# Reshaping a minibinder against a bacterial response regulator

A histidine sits on a helix of the target, a bacterial response regulator transcription factor, where two helices of an 89-residue minibinder meet it. Threonines, lysines and arginines make up much of the surrounding site.

Target sequence: MPRSACEQLTPTEREVLRMLTTGLRVTAVAKETGRRESTARTHVKHLHQKTGTHDIPALVRWAESHRSCCVG

Starting binder: NPGGKITDAEHDEILRLLTEINGLIFGNLAAFPFEMIDELNRIYEEFAQAEPAGDDAAMHRVLRRLRRLLPAVRRQLRAWQRAMRRLNQ

Structure prediction before any mutation:
Amino acid sequence: MPRSACEQLTPTEREVLRMLTTGLRVTAVAKETGRRESTARTHVKHLHQKTGTHDIPALVRWAESHRSCCVG
Amino acid sequence: NPGGKITDAEHDEILRLLTEINGLIFGNLAAFPFEMIDELNRIYEEFAQAEPAGDDAAMHRVLRRLRRLLPAVRRQLRAWQRAMRRLNQ
């Protein structure tokens, strides 16, 4: 049976996504989580690949429309 | 060198492998059993915890597991594609 994109997000991807929805830039996400900028950008790329989105505003809109399954 | 510090080159290789494997799997979800998807997600989460903790041993384990996983993912995708071509005859 197929799994939804929500089911495929890892705990770290959910954390990064939540930070993006609060308006943090990717560089701030890296700093807040103690990760390299290249790692934070890779997390965003994985989110794009899993959600089928192509930019941060689209990813944030995706998160808002999937809040019930992704947040909790 | 599993006992040494993770190098910048090794760190970059981890990111490249994660990106490539994630793209292959999530660009072709129907081709992959849940076990492979779960394996990727476990390795990814281990990396995500190891990096901020400075856990170089875990980072080396992640790299080894990714190096093995990529060819397995490629074989699975090729086998699925071959099966799909036969169904379209």

Every structure and binding effect described here is predicted by computation, and none is measured. Each variant is built on and compared with the current lead, initially the starting binder. Residues belong to the binder unless identified as the target's.

## 1. N22L

N22, on helix 1, rests against target H46 and hydrogen-bonds to target Q49. Does the N22L variant gain or lose affinity?

It loses a great deal of predicted affinity, and no reliable bound arrangement emerges. Leucine cannot make the amide's hydrogen bond, which may matter in this starting sequence, but there are no trustworthy contacts to confirm that. N22 stays.

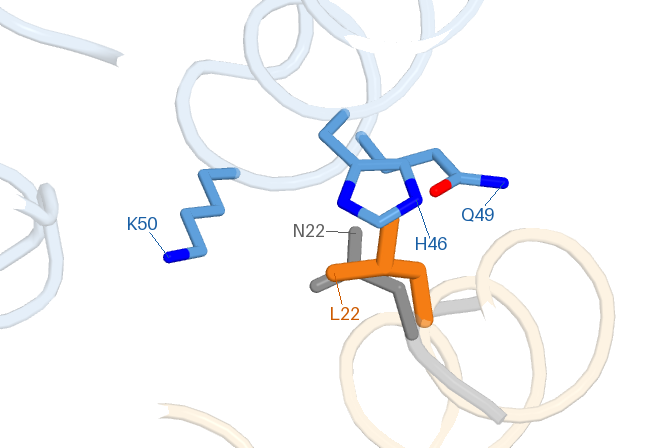
N22L overlaid on the earlier design's pose near target H46, Q49 and K50, with the old side chain gray, the new one orange and target residues blue. Each close-up shows one of several predicted models, with close polar atoms joined by dashes; some don't hold up in repeat predictions, and the text doesn't count them.

## 2. F26P

F26, on helix 1, lies against target Q8 and K50. With F26P, would the binder hold the target more firmly?

No, less firmly, according to the prediction. Proline only grazes target Q8, Q49 and K50, and the hydrogen bonds from the L18 backbone to target H46 and from N41 to target K50 disappear. Proline offers little surface and lacks a backbone NH, so it probably both reduces packing and disturbs the helix.

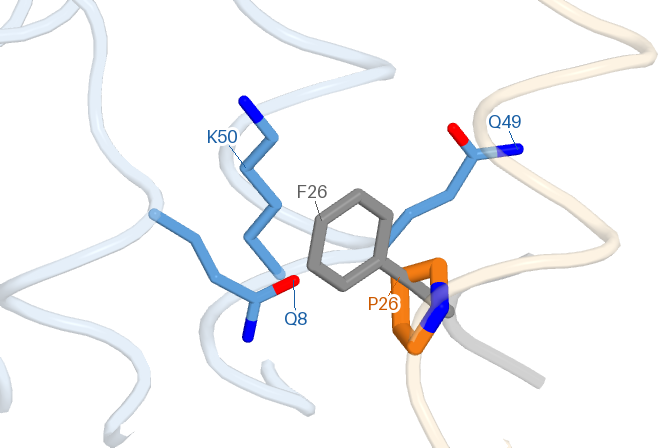
F26P beside target Q8, Q49 and K50.

## 3. L40Y

L40, on helix 2, makes no consistent contact with the target. Would L40Y be expected to raise or lower binding?

Raise it, most likely, and by a large margin, so this variant becomes the current lead. The tyrosine just brushes target H46. Elsewhere, binder Q49 gains a hydrogen bond to target T12, while F34 leaves target P2. The larger ring may help settle helix 2 against the target, though these modest changes do not fully explain so large a gain.

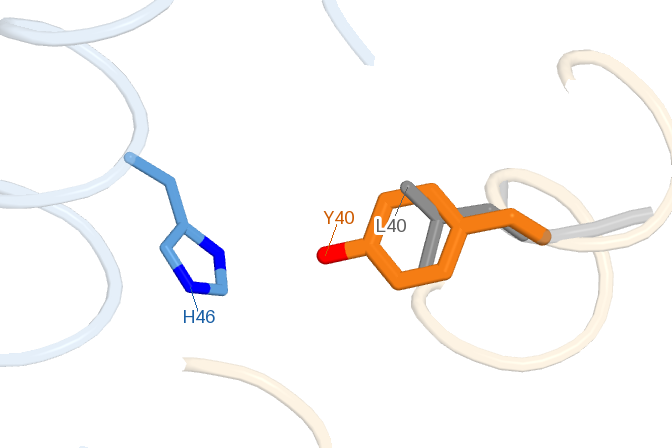
L40Y beside target H46.

## 4. F47L

F47, on helix 2, presses against target T39. If I introduce F47L, what happens to binding?

Predicted binding decreases sharply. Leucine makes no lasting contact with the target, and the hydrogen bonds from L18 to target H46 and from binder Q49 to target T12 are lost. New ones, from H11 to target T39 and from E45 to target T10, do not compensate. Reaching T39 on the target seems to take the longer aromatic side chain.

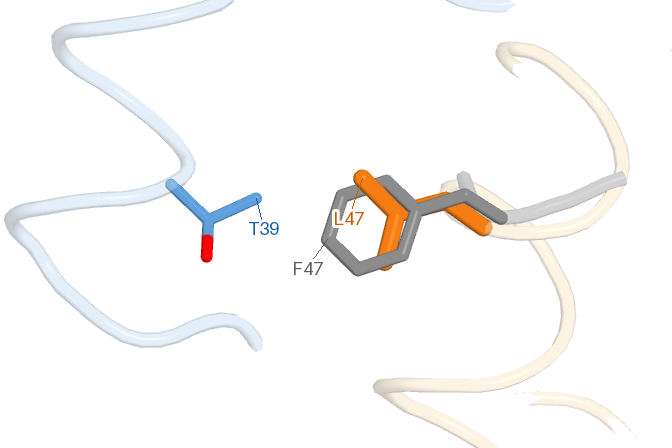
F47L beside target T39.

## 5. Y44E

Y44, on helix 2, touches target T10, E13, H43 and H46, hydrogen-bonding to the last three. Does Y44E reduce the binder's affinity?

No, predicted affinity stays about the same, and the lead keeps Y44. Glutamate retains contact and a hydrogen bond with target H46 and forms a salt bridge with target K50, but it also sits near the like charge of target E13. The new attraction plausibly offsets both that repulsion and the lost ring contacts.

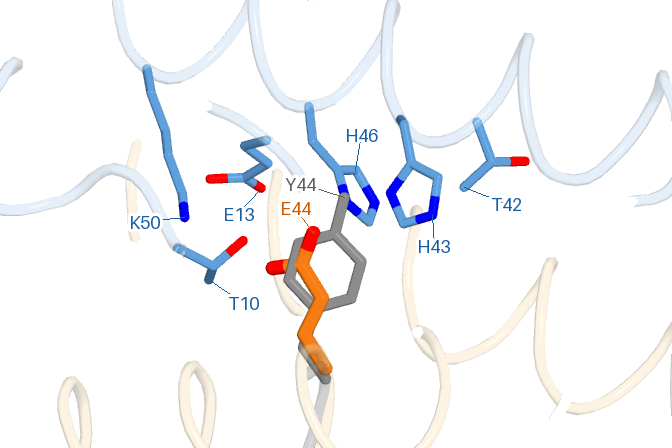
Y44E among target T10, E13, H43, H46 and K50.

## 6. N22R

In the current lead, N22 still touches target H46 and hydrogen-bonds to target Q49. Is N22R likely to hurt the interaction?

Yes, it is predicted to hurt badly, and the binder can no longer be placed with confidence. No contacts are available to explain this, but a long, positive arginine may fit poorly near target K45 and H46.

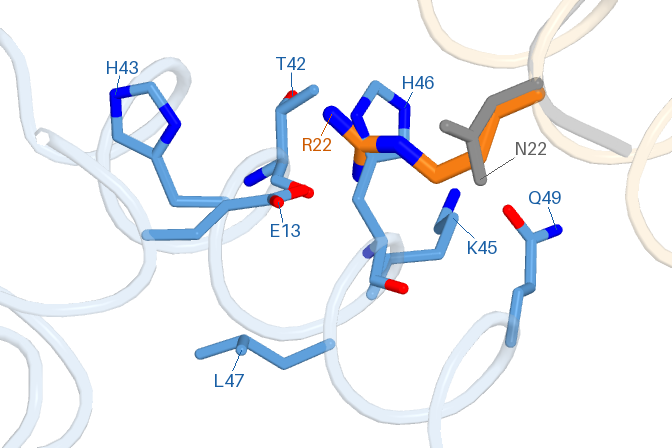
N22R overlaid on the earlier design's pose, near target H43, K45, H46 and Q49.

## 7. E51D

E51, on helix 2, lies against target R35 and T39 and hydrogen-bonds to the target's T39 and R36 backbone. Could you tell me whether E51D gains or loses affinity?

It loses heavily in the prediction. Of those contacts, aspartate keeps only the hydrogen bond to target T39. The charge is unchanged and the side chain is one carbon shorter, which suggests that reach matters here and negative charge alone is insufficient.

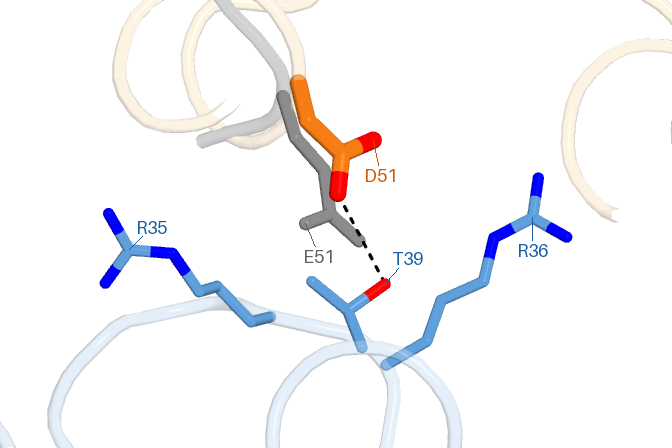
E51D beside target R35, R36 and T39.

## 8. F26M

The F26 ring rests on target Q8 and K50. Would F26M give a firmer hold?

No, the modelled hold is about as firm as before, so F26 remains. Methionine lies along target Q8, Q49 and K50, while Y40 replaces Y44 as a hydrogen-bond partner of target H46. A flexible, nonpolar side chain apparently covers this patch as well as a ring does.

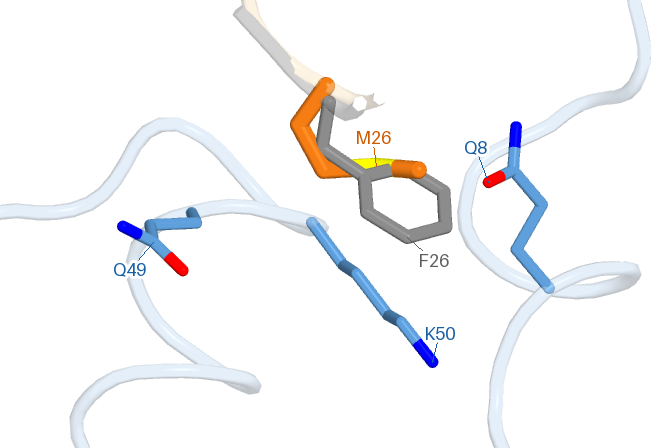
F26M beside target Q8, Q49 and K50.

## 9. A48Y

A48, on helix 2, sits against target T12, and its backbone hydrogen-bonds to target R35. Should A48Y raise or lower binding relative to the current lead?

Lower it, and greatly, the prediction says. Tyrosine adds packing against target R35 and H43 and another hydrogen bond to that arginine. However, hydrogen bonds vanish between Y44 and target E13, E51 and the target R36 backbone, and L18 and target H46. The bulky ring probably wedges a close-fitting region apart.

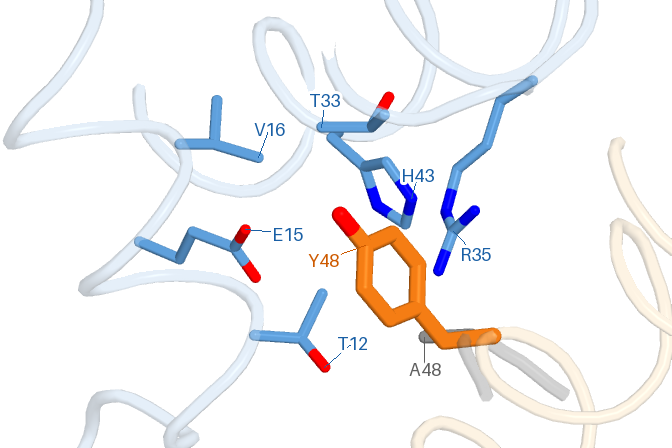
A48Y among target T12, E15, R35 and H43.

## 10. F34D

F34, on helix 2, leans on target R3. What happens to binding with F34D?

Computed binding decreases. Aspartate still touches target R3 but forms no salt bridge with it. E45 gains a hydrogen bond to target T10, and L18 loses its own to target H46. A short, charged group may cover the arginine less well than a large, uncharged one, so a nearby opposite charge is no guarantee of benefit.

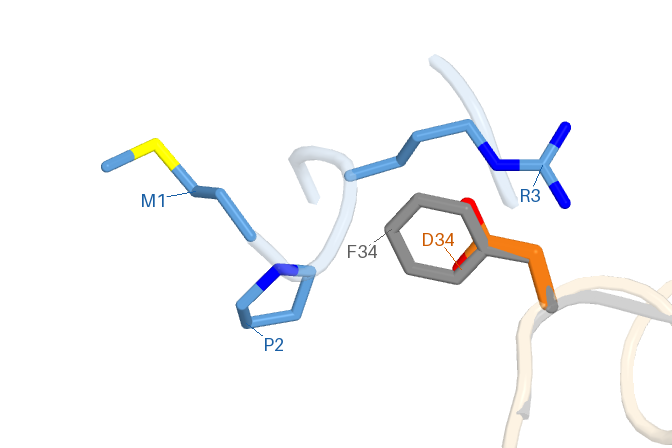
F34D beside target M1, P2 and R3.

## 11. E51R

E51 contacts target R35 and T39 and the backbone of target R36. Does E51R reduce affinity?

Yes, it reduces predicted affinity severely, leaving no dependable model of the complex. The substitution removes a carboxylate that accepts hydrogen bonds and puts positive charge beside two target arginines, so lost bonding and repulsion are likely causes.

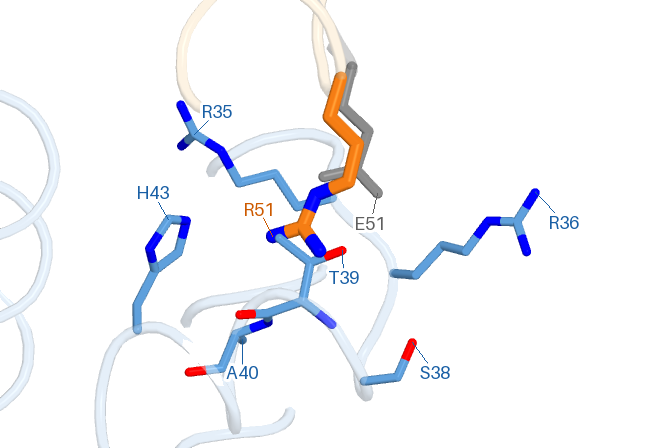
E51R overlaid on the earlier design's pose, near target R35, R36 and T39.

## 12. N22L

In the current lead, which carries Y40, N22 meets target H46 and hydrogen-bonds to target Q49. Is N22L likely to hurt the interaction here?

No, it is predicted to help, and this variant becomes the current lead. Leucine nestles against target K45, H46 and Q49. Y40 now packs against and hydrogen-bonds to target H46, while L18 and Y44 give up their hydrogen bonds to it.

Only L40Y separates this variant from the first, so the effect of N22L depends on position 40. Perhaps tyrosine provides a polar anchor on the histidine, freeing position 22 to trade a hydrogen bond for nonpolar packing.

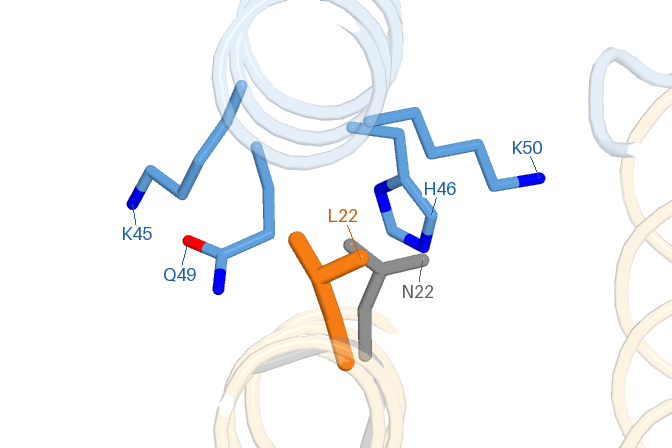
N22L beside target K45, H46, Q49 and K50.

## 13. A48Y

With L22 in place, A48 still touches target T12 and bonds through its backbone to target R35. Does A48Y gain or lose affinity in this setting?

It loses much of its predicted affinity. Tyrosine contacts target T12, R35 and H43 and hydrogen-bonds to target E15. Yet Y44 again loses its bond to target E13, and binder Q49 loses its bond to target T12. The apparent crowding is local and is not relieved by a change on the other helix.

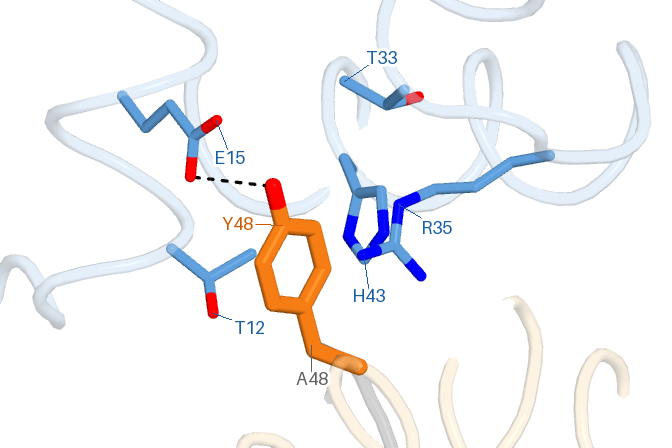
A48Y among target T12, E15, T33, R35 and H43.

## 14. F34M

F34 now lies against both M1 and R3 of the target. Would the binder hold on more firmly with F34M?

No, it is expected to hold about as firmly as before, and F34 stays. Methionine keeps the contact with target R3 but not with target M1, suggesting that the latter contributes little.

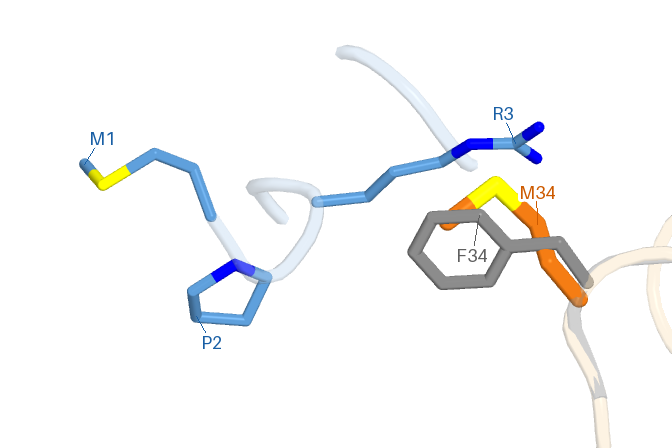
F34M beside target M1, P2 and R3.

## 15. F26Y

In the current lead, F26 covers target Q8, Q49 and K50. Would F26Y be expected to raise or lower binding?

Neither; predicted binding is essentially unchanged, and the substitution is not kept. Tyrosine preserves the packing and adds a hydrogen bond to target Q8. That bond may simply replace ones both groups would otherwise make with water.

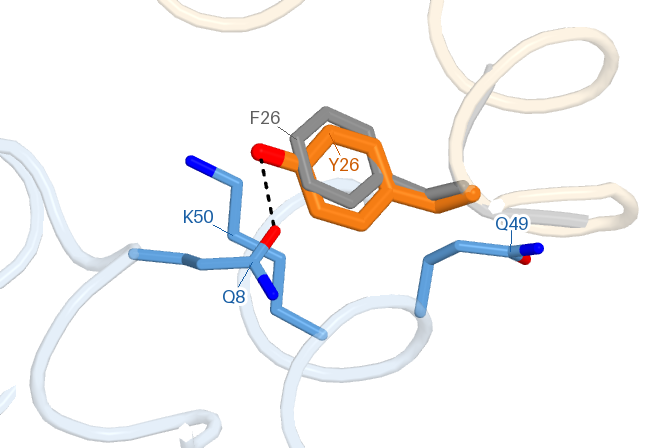
F26Y beside target Q8, Q49 and K50.

## 16. F34Y

F34 touches target M1 and R3. Suppose I introduce F34Y: what happens to binding?

Modelled binding stays put, as does the lead. Tyrosine rests on target R3 and hydrogen-bonds to the backbone of target M1. Chain ends are often mobile, so a bond there may be worth little. Phenylalanine, methionine and tyrosine all appear to supply enough uncharged surface.

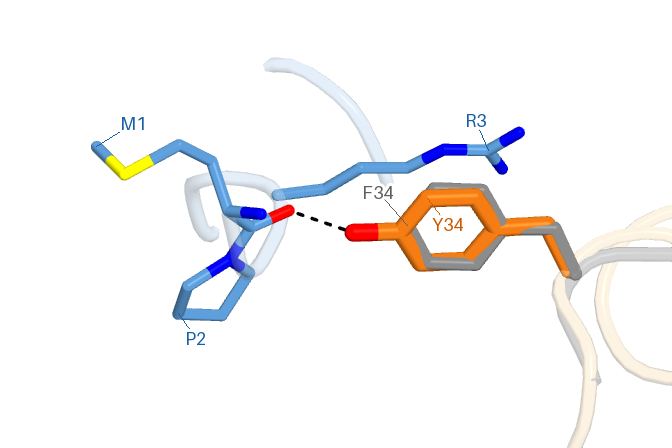
F34Y beside target M1, P2 and R3.

## 17. N41Y

N41, on helix 2, sits against target T10 and hydrogen-bonds to target K50. Does N41Y reduce affinity?

Yes, computed affinity falls steeply. Tyrosine gives up both contacts and lies against target R3 instead. F34 loses its contact with that arginine, and E45 loses its hydrogen bond to the target T12 backbone. The ring seems too large for the asparagine's place and probably displaces its neighbours.

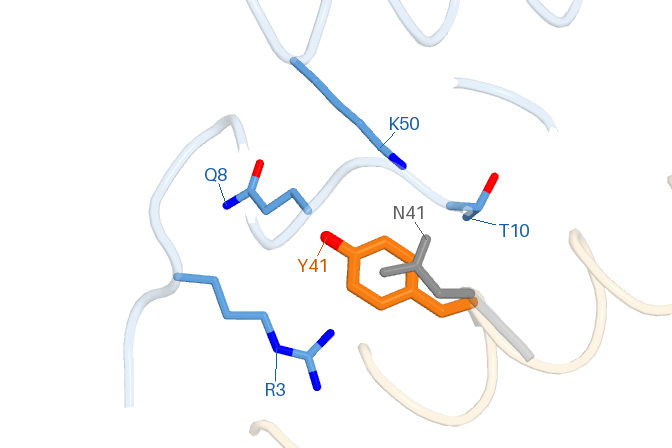
N41Y among target R3, Q8, T10 and K50.

## 18. A48L

A48 meets target T12, with its backbone bonded to target R35. Could you say whether A48L is likely to hurt the interaction?

Yes, the predicted harm is large. Leucine touches target T12, R35 and H43, but Y44 loses its packing with target T10 and its bond to target E13, and E51 loses its bond to the target R36 backbone. Every enlargement tried at position 48 breaks that same Y44 bond, pointing to bulk as the problem.

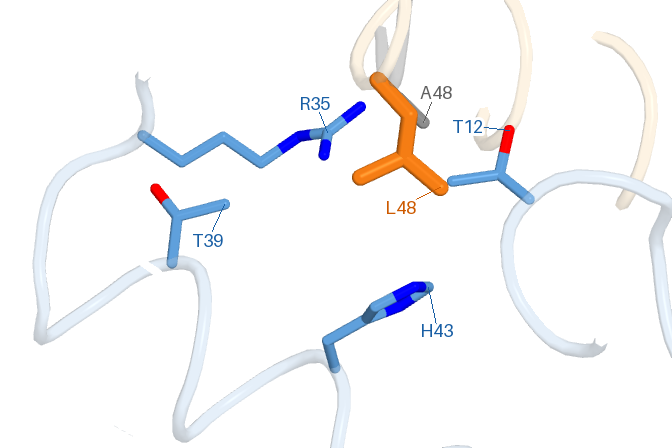
A48L among target T12, R35, T39 and H43.

## 19. L22F

L22 fits against target K45, H46 and Q49. Does the L22F variant gain or lose affinity relative to the current lead?

It loses predicted affinity, so L22 stays. The ring keeps target H46 and Q49 but exchanges target K45 for K50. L15 loses contact with target T39 and T42, although D12 gains a salt bridge to target R36. The larger side chain may shift helix 1 and loosen its packing farther along.

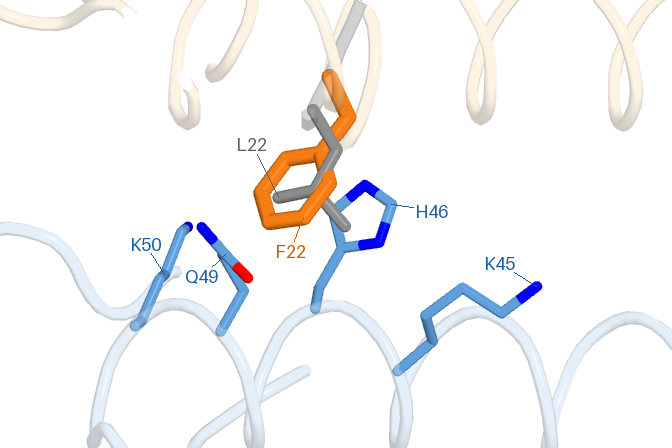
L22F beside target K45, H46, Q49 and K50.

## Which design comes out best?

The variant from trial 12, carrying L40Y and N22L, is best overall. It is predicted to bind far better than the starting design, and its interface is modelled with confidence.

Final binder: NPGGKITDAEHDEILRLLTEILGLIFGNLAAFPFEMIDEYNRIYEEFAQAEPAGDDAAMHRVLRRLRRLLPAVRRQLRAWQRAMRRLNQ

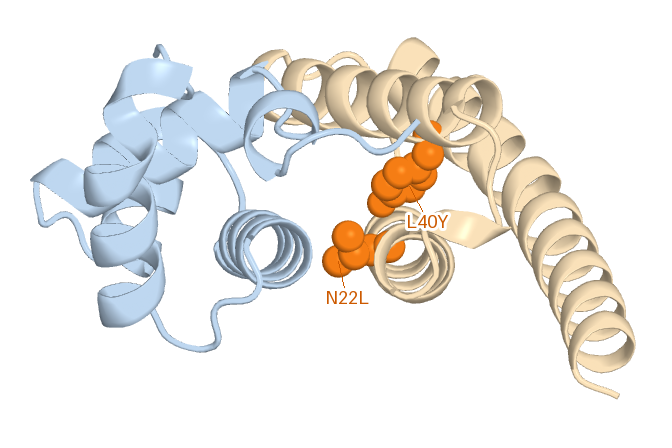
The whole final complex, with the target pale blue, the binder pale orange and the substituted side chains L22 and Y40 as orange spheres.

## What does this target want from a binder?

Around target H46, the predictions favor tyrosine at binder position 40, packing against and hydrogen-bonding to the histidine, together with leucine at 22. Leucine helps only with that tyrosine present, and arginine and phenylalanine are both disfavored at 22.

Along helix 2, they favor a close fit: a compact, polar asparagine at 41 for target T10 and K50, phenylalanine at 47 for target T39, a small alanine at 48 against target T12, and glutamate at 51, long enough to reach the target R36 backbone. Y44 makes broad contacts, although glutamate does about as well there. D8, L15, D38 and E45 also contact the target, but their preferences are untested.

Positions 26 and 34 are more forgiving, with phenylalanine, methionine and tyrosine predicted to serve similarly. The predictions argue against proline at 26, aspartate at 34, leucine at 47, bulky residues at 41 or 48, and a shorter or positive side chain at 51. Across this site, they favor new contacts that leave the close fit of helix 2 intact.